Side-chain changes in a three-helix minibinder against the lipoprotein LptE

A tryptophan on a strand of the target gave this binding site its most distinctive feature: a broad aromatic surface, bordered by acidic loops and strands on one side and by a helix carrying both acidic and basic residues on the other. The target was LptE, the LPS-assembly lipoprotein, which works with LptD to place lipopolysaccharide in the bacterial outer membrane. Each effect reported here was read from how a structure prediction model scored the interface, and the structures were likewise computed; nothing was measured.

Target sequence: MEPSEVKGGSVIPVYRSIRAGLLIVFAVGLSCSYGFRGSLPEHIQSVKIIHFRSRVTQYGLEQDLTSRVIEMIIRDGRLSIAVENQDSEIEGTVAQYTKTPYSYTSAEVVEEYKLEIRVDISFADLLQERDIIASESVTTWLVYDPDAESEIEARNRLLEESAEDIVRRCLSGW

Starting binder sequence: WKRRLLRRLKRIINYYIRRYGFSRREQRQARYAYRLIRKKAREGASREKIIRLARRAVRRARHFALRRLAQ

This is the structural model for those sequences.
Amino acid sequence: MEPSEVKGGSVIPVYRSIRAGLLIVFAVGLSCSYGFRGSLPEHIQSVKIIHFRSRVTQYGLEQDLTSRVIEMIIRDGRLSIAVENQDSEIEGTVAQYTKTPYSYTSAEVVEEYKLEIRVDISFADLLQERDIIASESVTTWLVYDPDAESEIEARNRLLEESAEDIVRRCLSGW
Amino acid sequence: WKRRLLRRLKRIINYYIRRYGFSRREQRQARYAYRLIRKKAREGASREKIIRLARRAVRRARHFALRRLAQ
Repeated sequence: MEPSEVKGGSVIPVYRSIRAGLLIVFAVGLSCSYGFRGSLPEHIQSVKIIHFRSRVTQYGLEQDLTSRVIEMIIRDGRLSIAVENQDSEIEGTVAQYTKTPYSYTSAEVVEEYKLEIRVDISFADLLQERDIIASESVTTWLVYDPDAESEIEARNRLLEESAEDIVRRCLSGW
Repeated sequence: WKRRLLRRLKRIINYYIRRYGFSRREQRQARYAYRLIRKKAREGASREKIIRLARRAVRRARHFALRRLAQ
């Protein structure tokens, strides 16, 4: 759900009035701390990626995700990867990995599967000693047709998409 | 026949994405289905298999669309 921005072109014959000016001042006041909201703080220039942990039995998911997240942050270029003296840290835990039927043939044989991975992440500002993301689940899923690709191929795609979702949440907010 | 089928499949998938406003995840999956079927066609998969896969991909795009209309 997104709030429709008030008035944008709305709305009220009275919006040309003095009240429109008052609302603008009020809105600016609510946003007075431009380092608090949304965007990655300007003082953060480096990040350490803590090797992700795993609560699931499938091997290698956390290692693969860690590598993909590092690569994507390097490719993005806004933050450098640090091993020490970092401005910030990202941690992640693979909390769930599931494969479930998605669709069936008329003979009740599984036709497609849904793969889903949930990763709990945190992102800390070490210079200001606060959390940019205190704790948040990033869930990624896809549907695959085993006649078109193997589960291993689908898993690799899921991990790539999960890394993209994680980096997007950490660096873009949007 | 391959080029025509693949071009038609791409057009149908793009129609669903635009008409029903697919989420980023839905768009990735729909476009990937097209690319995967194109790959299978280049690898020599039978016409019957390519058509079957294409029908499944379109049905999945339709399922995504119906879920959005139901919300």

The tryptophan is W141 of the target. In the starting model, the binder's second and third helices held the site between them. From helix 2, R25 and Q29 reached the strand around W141, while R24 and R28 faced the acidic residues E161, E164 and D165 on the target helix. Further along helix 2, Y32, L36 and K40 met the loop at A148 and E149. From helix 3, F64 lay against W141, and R56, R59 and R60 faced the acidic residues E111, E112, D145 and D147. Each mutant below was compared with the parent, meaning the best design up to that point.

The first mutant, R60Q/F64V, changed two neighbors on helix 3. It was a far poorer predicted binder than the parent, which was kept. In the parent, R60 formed a salt bridge with target E112 and packed against V143, while F64 covered W141. The mutant had no reliably placed interface, so its new contacts could not be read. Glutamine carries no charge to pair with E112, and valine is smaller than phenylalanine and not aromatic. Either loss could have contributed, and the pair did not separate them.

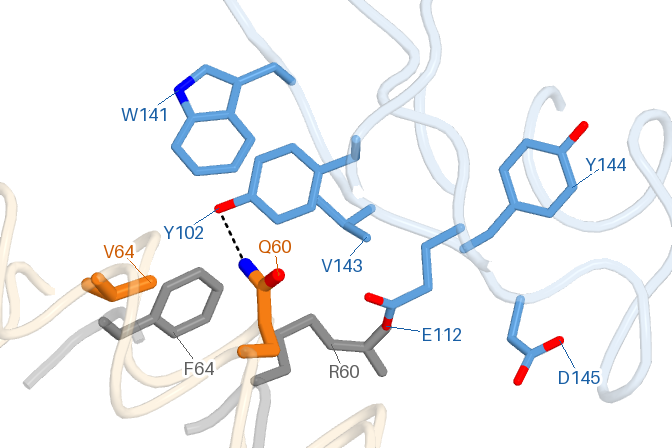
Close-up of R60Q/F64V, with the old side chains in gray, the new ones in orange and target residues including E112, W141 and V143 in blue. Dashes in these pictures mark polar contacts in a single prediction; the text goes by what most predictions agree on, which may be fewer bonds.

Y32E, on helix 2, was predicted to be harmless, with affinity about equal to the parent's, and the parent was retained. Y32 had hydrogen-bonded to target E149 and packed on E149 and R157. E32 gave up E149 and formed a salt bridge with R157 instead. One polar contact was probably exchanged for another, with little net effect.

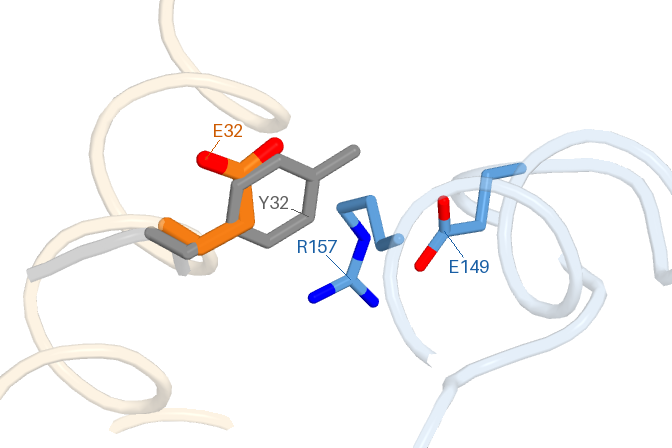
Close-up of Y32E with target residues E149 and R157.

R25Q, also on helix 2, was predicted to bind much more tightly than the parent and became the new parent. R25 had hydrogen-bonded to the backbone of T139, packed on W141 and paired with D165. Q25 lost the salt bridge but still packed on W141, and it hydrogen-bonded to the backbone of T139 and W141 and to the W141 side chain. Nearby, E26 and Q29 also came to rest on the tryptophan. A plausible reading is that an uncharged side chain suited the surface of W141 better than a charged one.

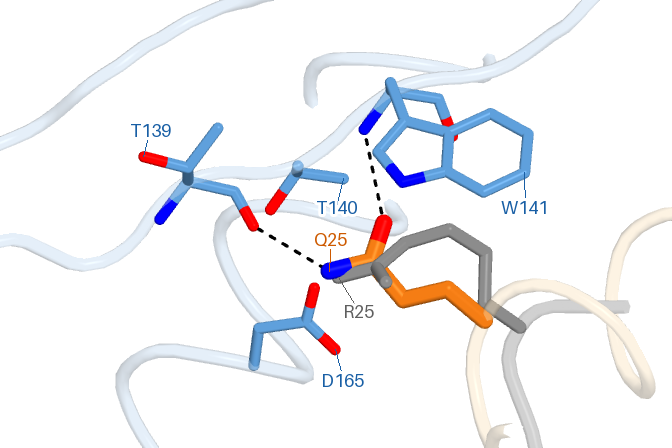
Close-up of R25Q with target residues T139, T140, W141 and D165.

R28H/F64M joined a change on helix 2 to one on helix 3. The combination was expected to reduce affinity greatly, and R25Q remained the parent. R28 had formed salt bridges with E161, E164 and D165 on the target helix, whereas H28 made only a marginal contact with E164. M64 still packed on W141, as F64 had. Histidine is shorter than arginine and usually carries little positive charge, so the lost ion pairs may explain much of the drop, although the effect of F64M was not isolated.

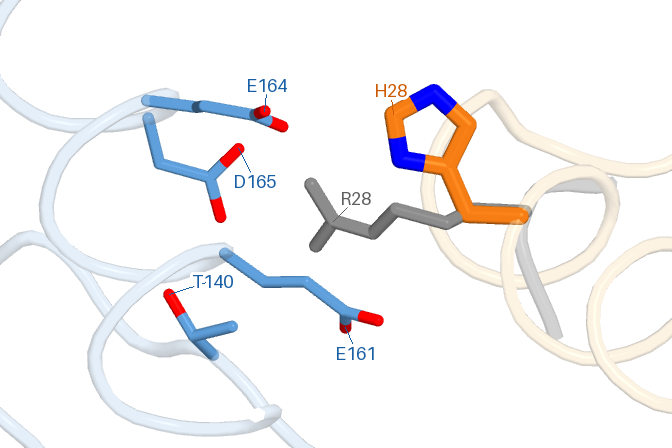
Close-up of R28H, from the R28H/F64M mutant, with target residues T140, E161, E164 and D165.

For Q29N, which shortened a side chain on helix 2 while keeping its amide, predicted affinity was higher, and the mutant became the parent. Q29 had hydrogen-bonded to the W141 backbone and to R157 and E161, and had packed on W141 and L142. N29 dropped these contacts, hydrogen-bonded to the backbone of V143 and packed on that residue. L36 regained contact with A148 and E149, while Y32 lost E149. The shorter amide may simply have fitted this stretch of strand better; the number of contacts alone would not have suggested a gain.

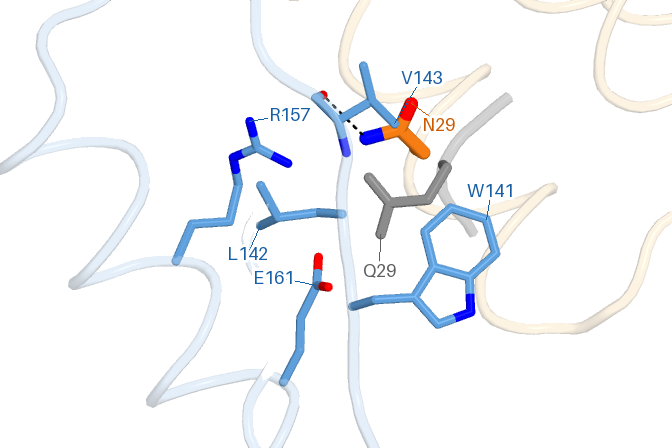
Close-up of Q29N with target residues W141, L142, V143, R157 and E161.

R59L, on helix 3, was predicted to bind more weakly, so the parent stood. R59 had formed a salt bridge with target E111, and L59 made no lasting contact with the target. L36 also lost A148 and E149, and L53 lost A148. Leucine cannot pair with an acidic residue, which probably accounts for at least part of the loss.

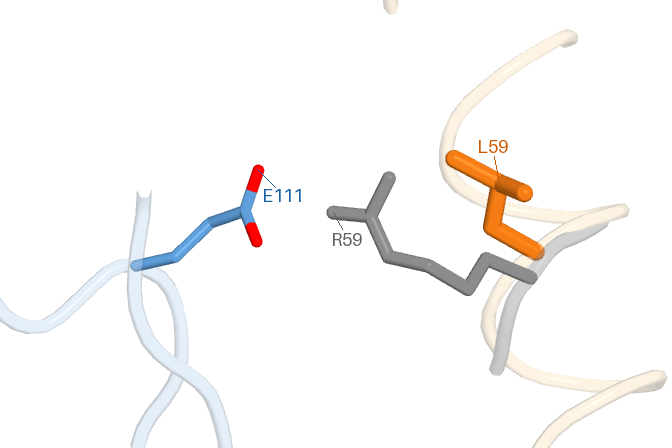
Close-up of R59L with target residue E111.

N29D/R60L changed one residue on each of the two binding helices. It was predicted to be very harmful, and the parent was carried forward. N29 had hydrogen-bonded to the V143 backbone, and R60 had combined a salt bridge to E112 with a hydrogen bond to the same backbone. No dependable interface was predicted for the mutant, so the replacement contacts remain unknown. The two changes removed a positive charge and added a negative one close to acidic E112, a likely disadvantage, but their separate shares could not be told.

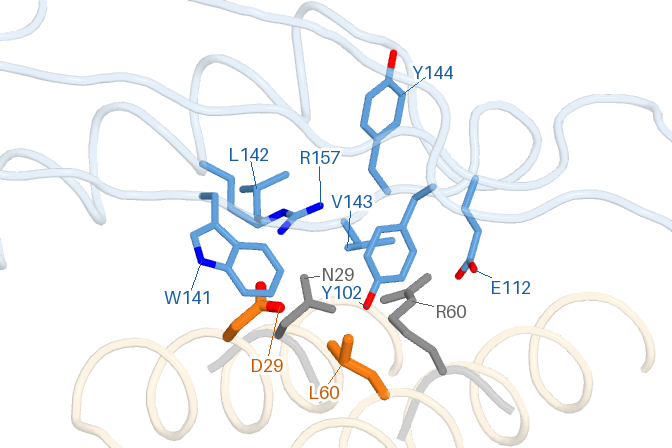
Close-up of N29D/R60L with target residues including E112, W141, L142 and V143.

R60H tested position 60 alone, and it was a poorer predicted binder than the parent, which stayed in place. H60 still hydrogen-bonded to E112 and packed on it, but the salt bridge and both contacts with V143 were gone. N29 shifted from V143 to W141 and L142. A hydrogen bond from a mostly neutral histidine was probably a weaker match for E112 than the full charge of arginine.

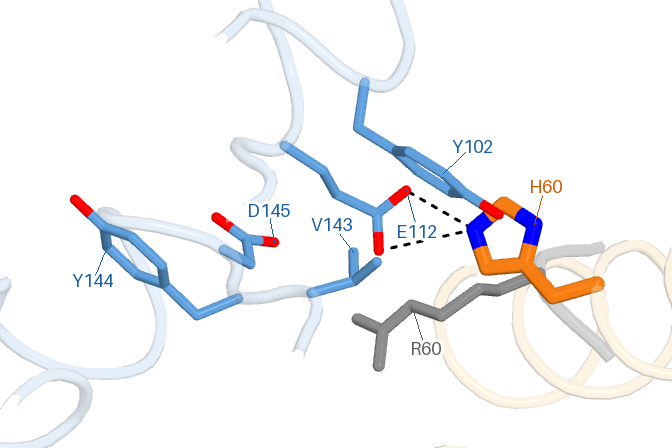
Close-up of R60H with target residues including Y102, E112 and V143.

E26L replaced an acidic residue on helix 2 with a greasy one. The change was expected to reduce affinity sharply, and the parent was kept. E26 had only packed on W141, and the mutant gave no trustworthy interface to compare. Leucine can also pack on a tryptophan, so the recorded contact does not explain so large a drop.

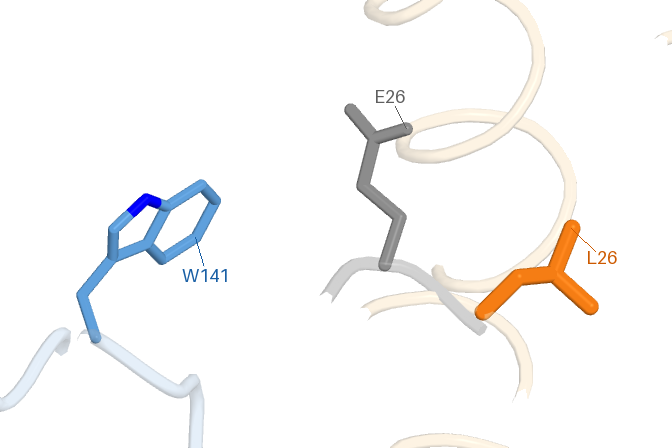
Close-up of E26L with target residue W141.

R24Y/N29I paired two changes on helix 2. Predicted affinity was lower, leaving the parent unchanged. Y24 gained a hydrogen bond to target R168, which R24 had packed against despite their like charges. I29 packed on W141 and L142 but lost the hydrogen bond to the V143 backbone, and Q25 lost its packing on T140 and W141. Isoleucine has no polar group in its side chain to offer the strand, a possible cause of the drop, though the part played by R24Y is unknown.

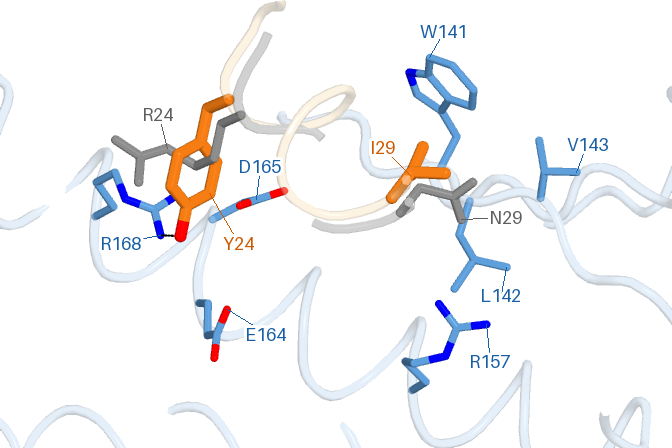
Close-up of R24Y/N29I with target residues including W141, L142, V143 and R168.

N29A tested position 29 by itself, and it too was predicted to bind more weakly than the parent, which was not replaced. A29 touched W141 but lost both the packing on V143 and the hydrogen bond to its backbone. K40 also lost its hydrogen bond to the A148 backbone, although R56 gained a salt bridge with E112. The missing amide is the simplest explanation, since alanine cannot make a side-chain hydrogen bond.

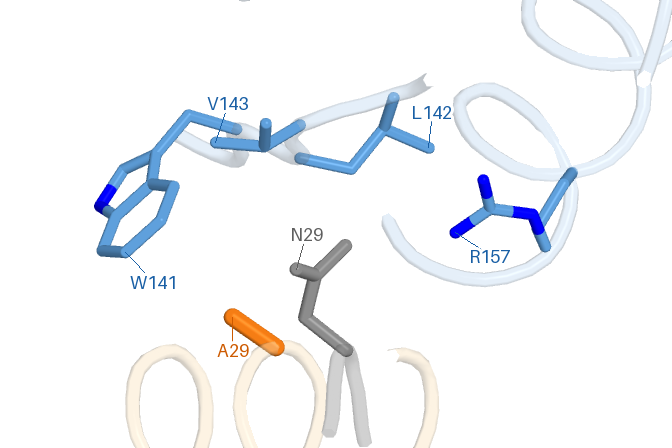
Close-up of N29A with target residues W141, L142, V143 and R157.

Y32A/K40H altered two positions further along helix 2. It was a better predicted binder and became the new parent. A32 still packed on R157, as Y32 had in the preceding parent, and H40 kept the hydrogen bond to the A148 backbone and the packing on A148 that K40 had made. L36 lost its contact with A148. The contacts therefore did not reveal where the gain came from, and the two changes could not be credited separately.

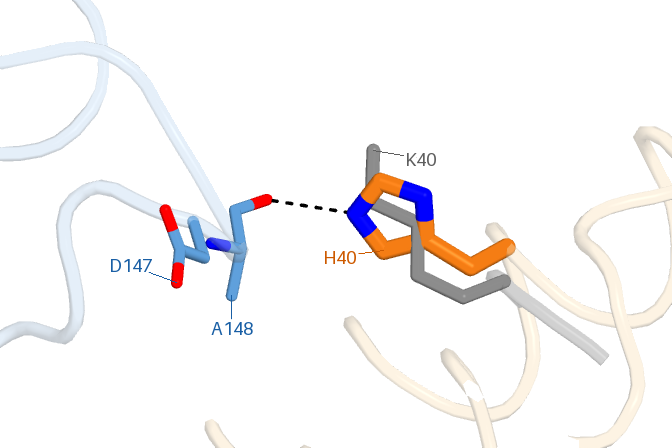
Close-up of K40H, from the Y32A/K40H mutant, with target residues D147 and A148.

Q25L returned to the position facing the tryptophan. It was predicted to be neutral, and the parent was retained. L25 kept the packing on W141 but lost the hydrogen bonds to W141 and to the backbone of T139, along with the contact with T140. Elsewhere, R24 gained a salt bridge with D165 and K49 a hydrogen bond to the D147 backbone. Those hydrogen bonds were apparently not essential, which fits the idea that an uncharged side chain against W141 matters more here.

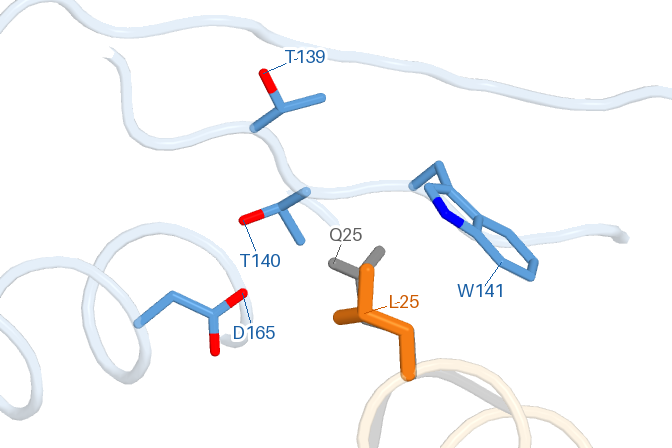
Close-up of Q25L with target residues T139, T140, W141 and D165.

R60Q was then modelled without any change at F64. Predicted affinity was lower than the parent's, and the parent stood. Q60 hydrogen-bonded to E112 and packed on V143, but it lost the salt bridge and the hydrogen bond to the V143 backbone. As with histidine, a neutral polar group seemed an incomplete substitute for a positive charge opposite E112.

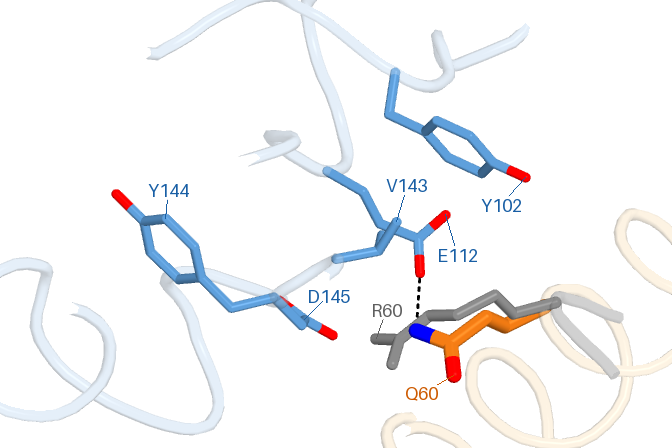
Close-up of R60Q with target residues including Y102, E112 and V143.

A32V added a little bulk on helix 2 and had almost no predicted effect on affinity, so the parent was kept. Both A32 and V32 packed on target R157, and no other contact changed. The small difference in size evidently mattered little in the model.

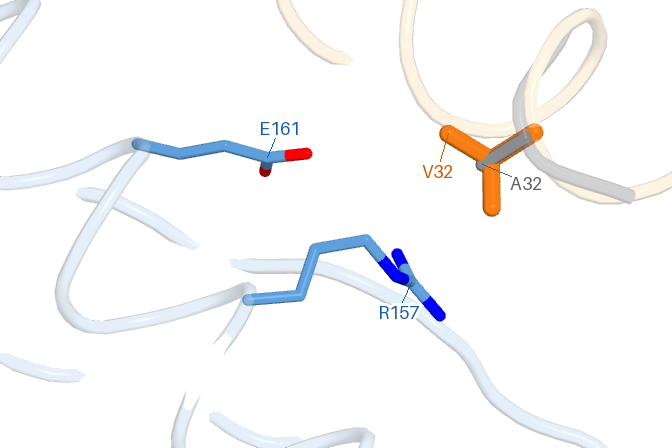
Close-up of A32V with target residues R157 and E161.

H40Y, near the A148 loop, was predicted to be very harmful, and the parent was not replaced. Y40 kept the same listed contacts as H40: a hydrogen bond to the A148 backbone and packing on A148. Tyrosine is the larger side chain, but nothing in the contacts shows why the predicted loss was so large.

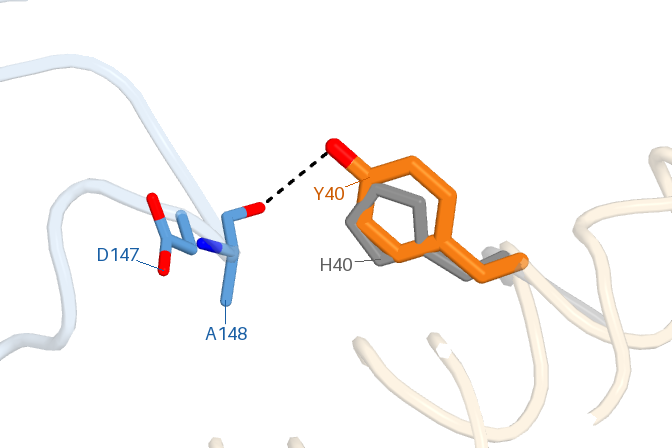
Close-up of H40Y with target residues D147 and A148.

R67K, toward the end of helix 3, left predicted affinity essentially unchanged, and the parent was retained. R67 had only grazed Y102, and K67 only grazed W141. Keeping the positive charge at a position with so little contact would be expected to change little.

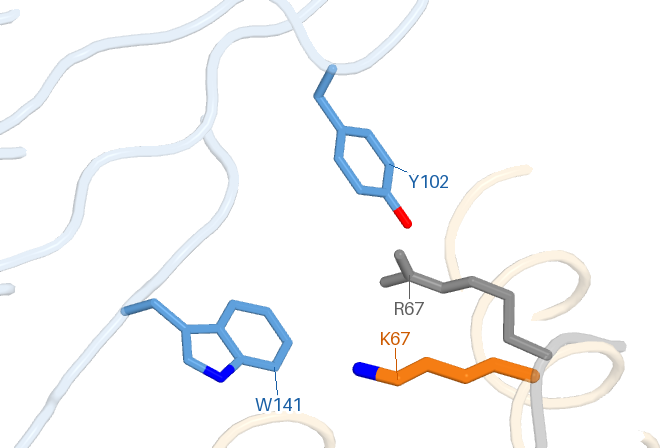
Close-up of R67K with target residues Y102 and W141.

The best design overall was therefore the Y32A/K40H mutant, which carried R25Q/Q29N/Y32A/K40H relative to the starting binder. It was predicted to bind much more tightly than the start, with a confidently modelled interface.

Final binder sequence: WKRRLLRRLKRIINYYIRRYGFSRQEQRNARAAYRLIRKHAREGASREKIIRLARRAVRRARHFALRRLAQ

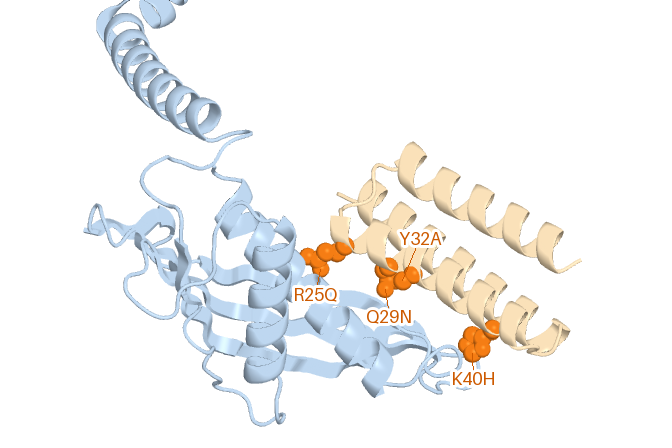
The whole final complex, with the target in pale blue, the binder in pale orange and the side chains that differ from the start as orange spheres.

Taken together, the predictions favor a binder that meets W141 with an uncharged side chain from helix 2 and covers it from helix 3. At position 25, glutamine and leucine were about equal and arginine was much poorer, so packing without charge appears to be the main need. F64 supplied the aromatic cover from helix 3. Both mutants that replaced it were much poorer, but each carried a second change, so the case for phenylalanine remains suggestive. E26 is best kept, although its importance is unexplained.

Beside the tryptophan, the strand favored a short amide at position 29. Asparagine was predicted to be better than glutamine or alanine, and isoleucine and aspartate fared poorly only in combination with other changes. The acidic patch favored arginine on helix 3. Every replacement at R60 was predicted to weaken binding, including histidine and glutamine on their own, and losing R59 opposite E111 was also harmful. R56, which bridged E111, D145 and D147, was never changed, but its contacts follow the same pattern. On helix 2, R28 faced E161, E164 and D165, and its replacement was costly in a pair that also altered F64.

Other positions were more forgiving. Position 32 accepted glutamate in place of tyrosine, and valine in place of alanine, with little predicted effect, and R67 could become lysine. Near A148, histidine at position 40 belonged to the best design, though its own contribution was not isolated, and tyrosine there is best avoided. The predictions therefore advise against placing a positive charge at position 25, removing the arginines that face acidic residues, or giving up the amide at position 29.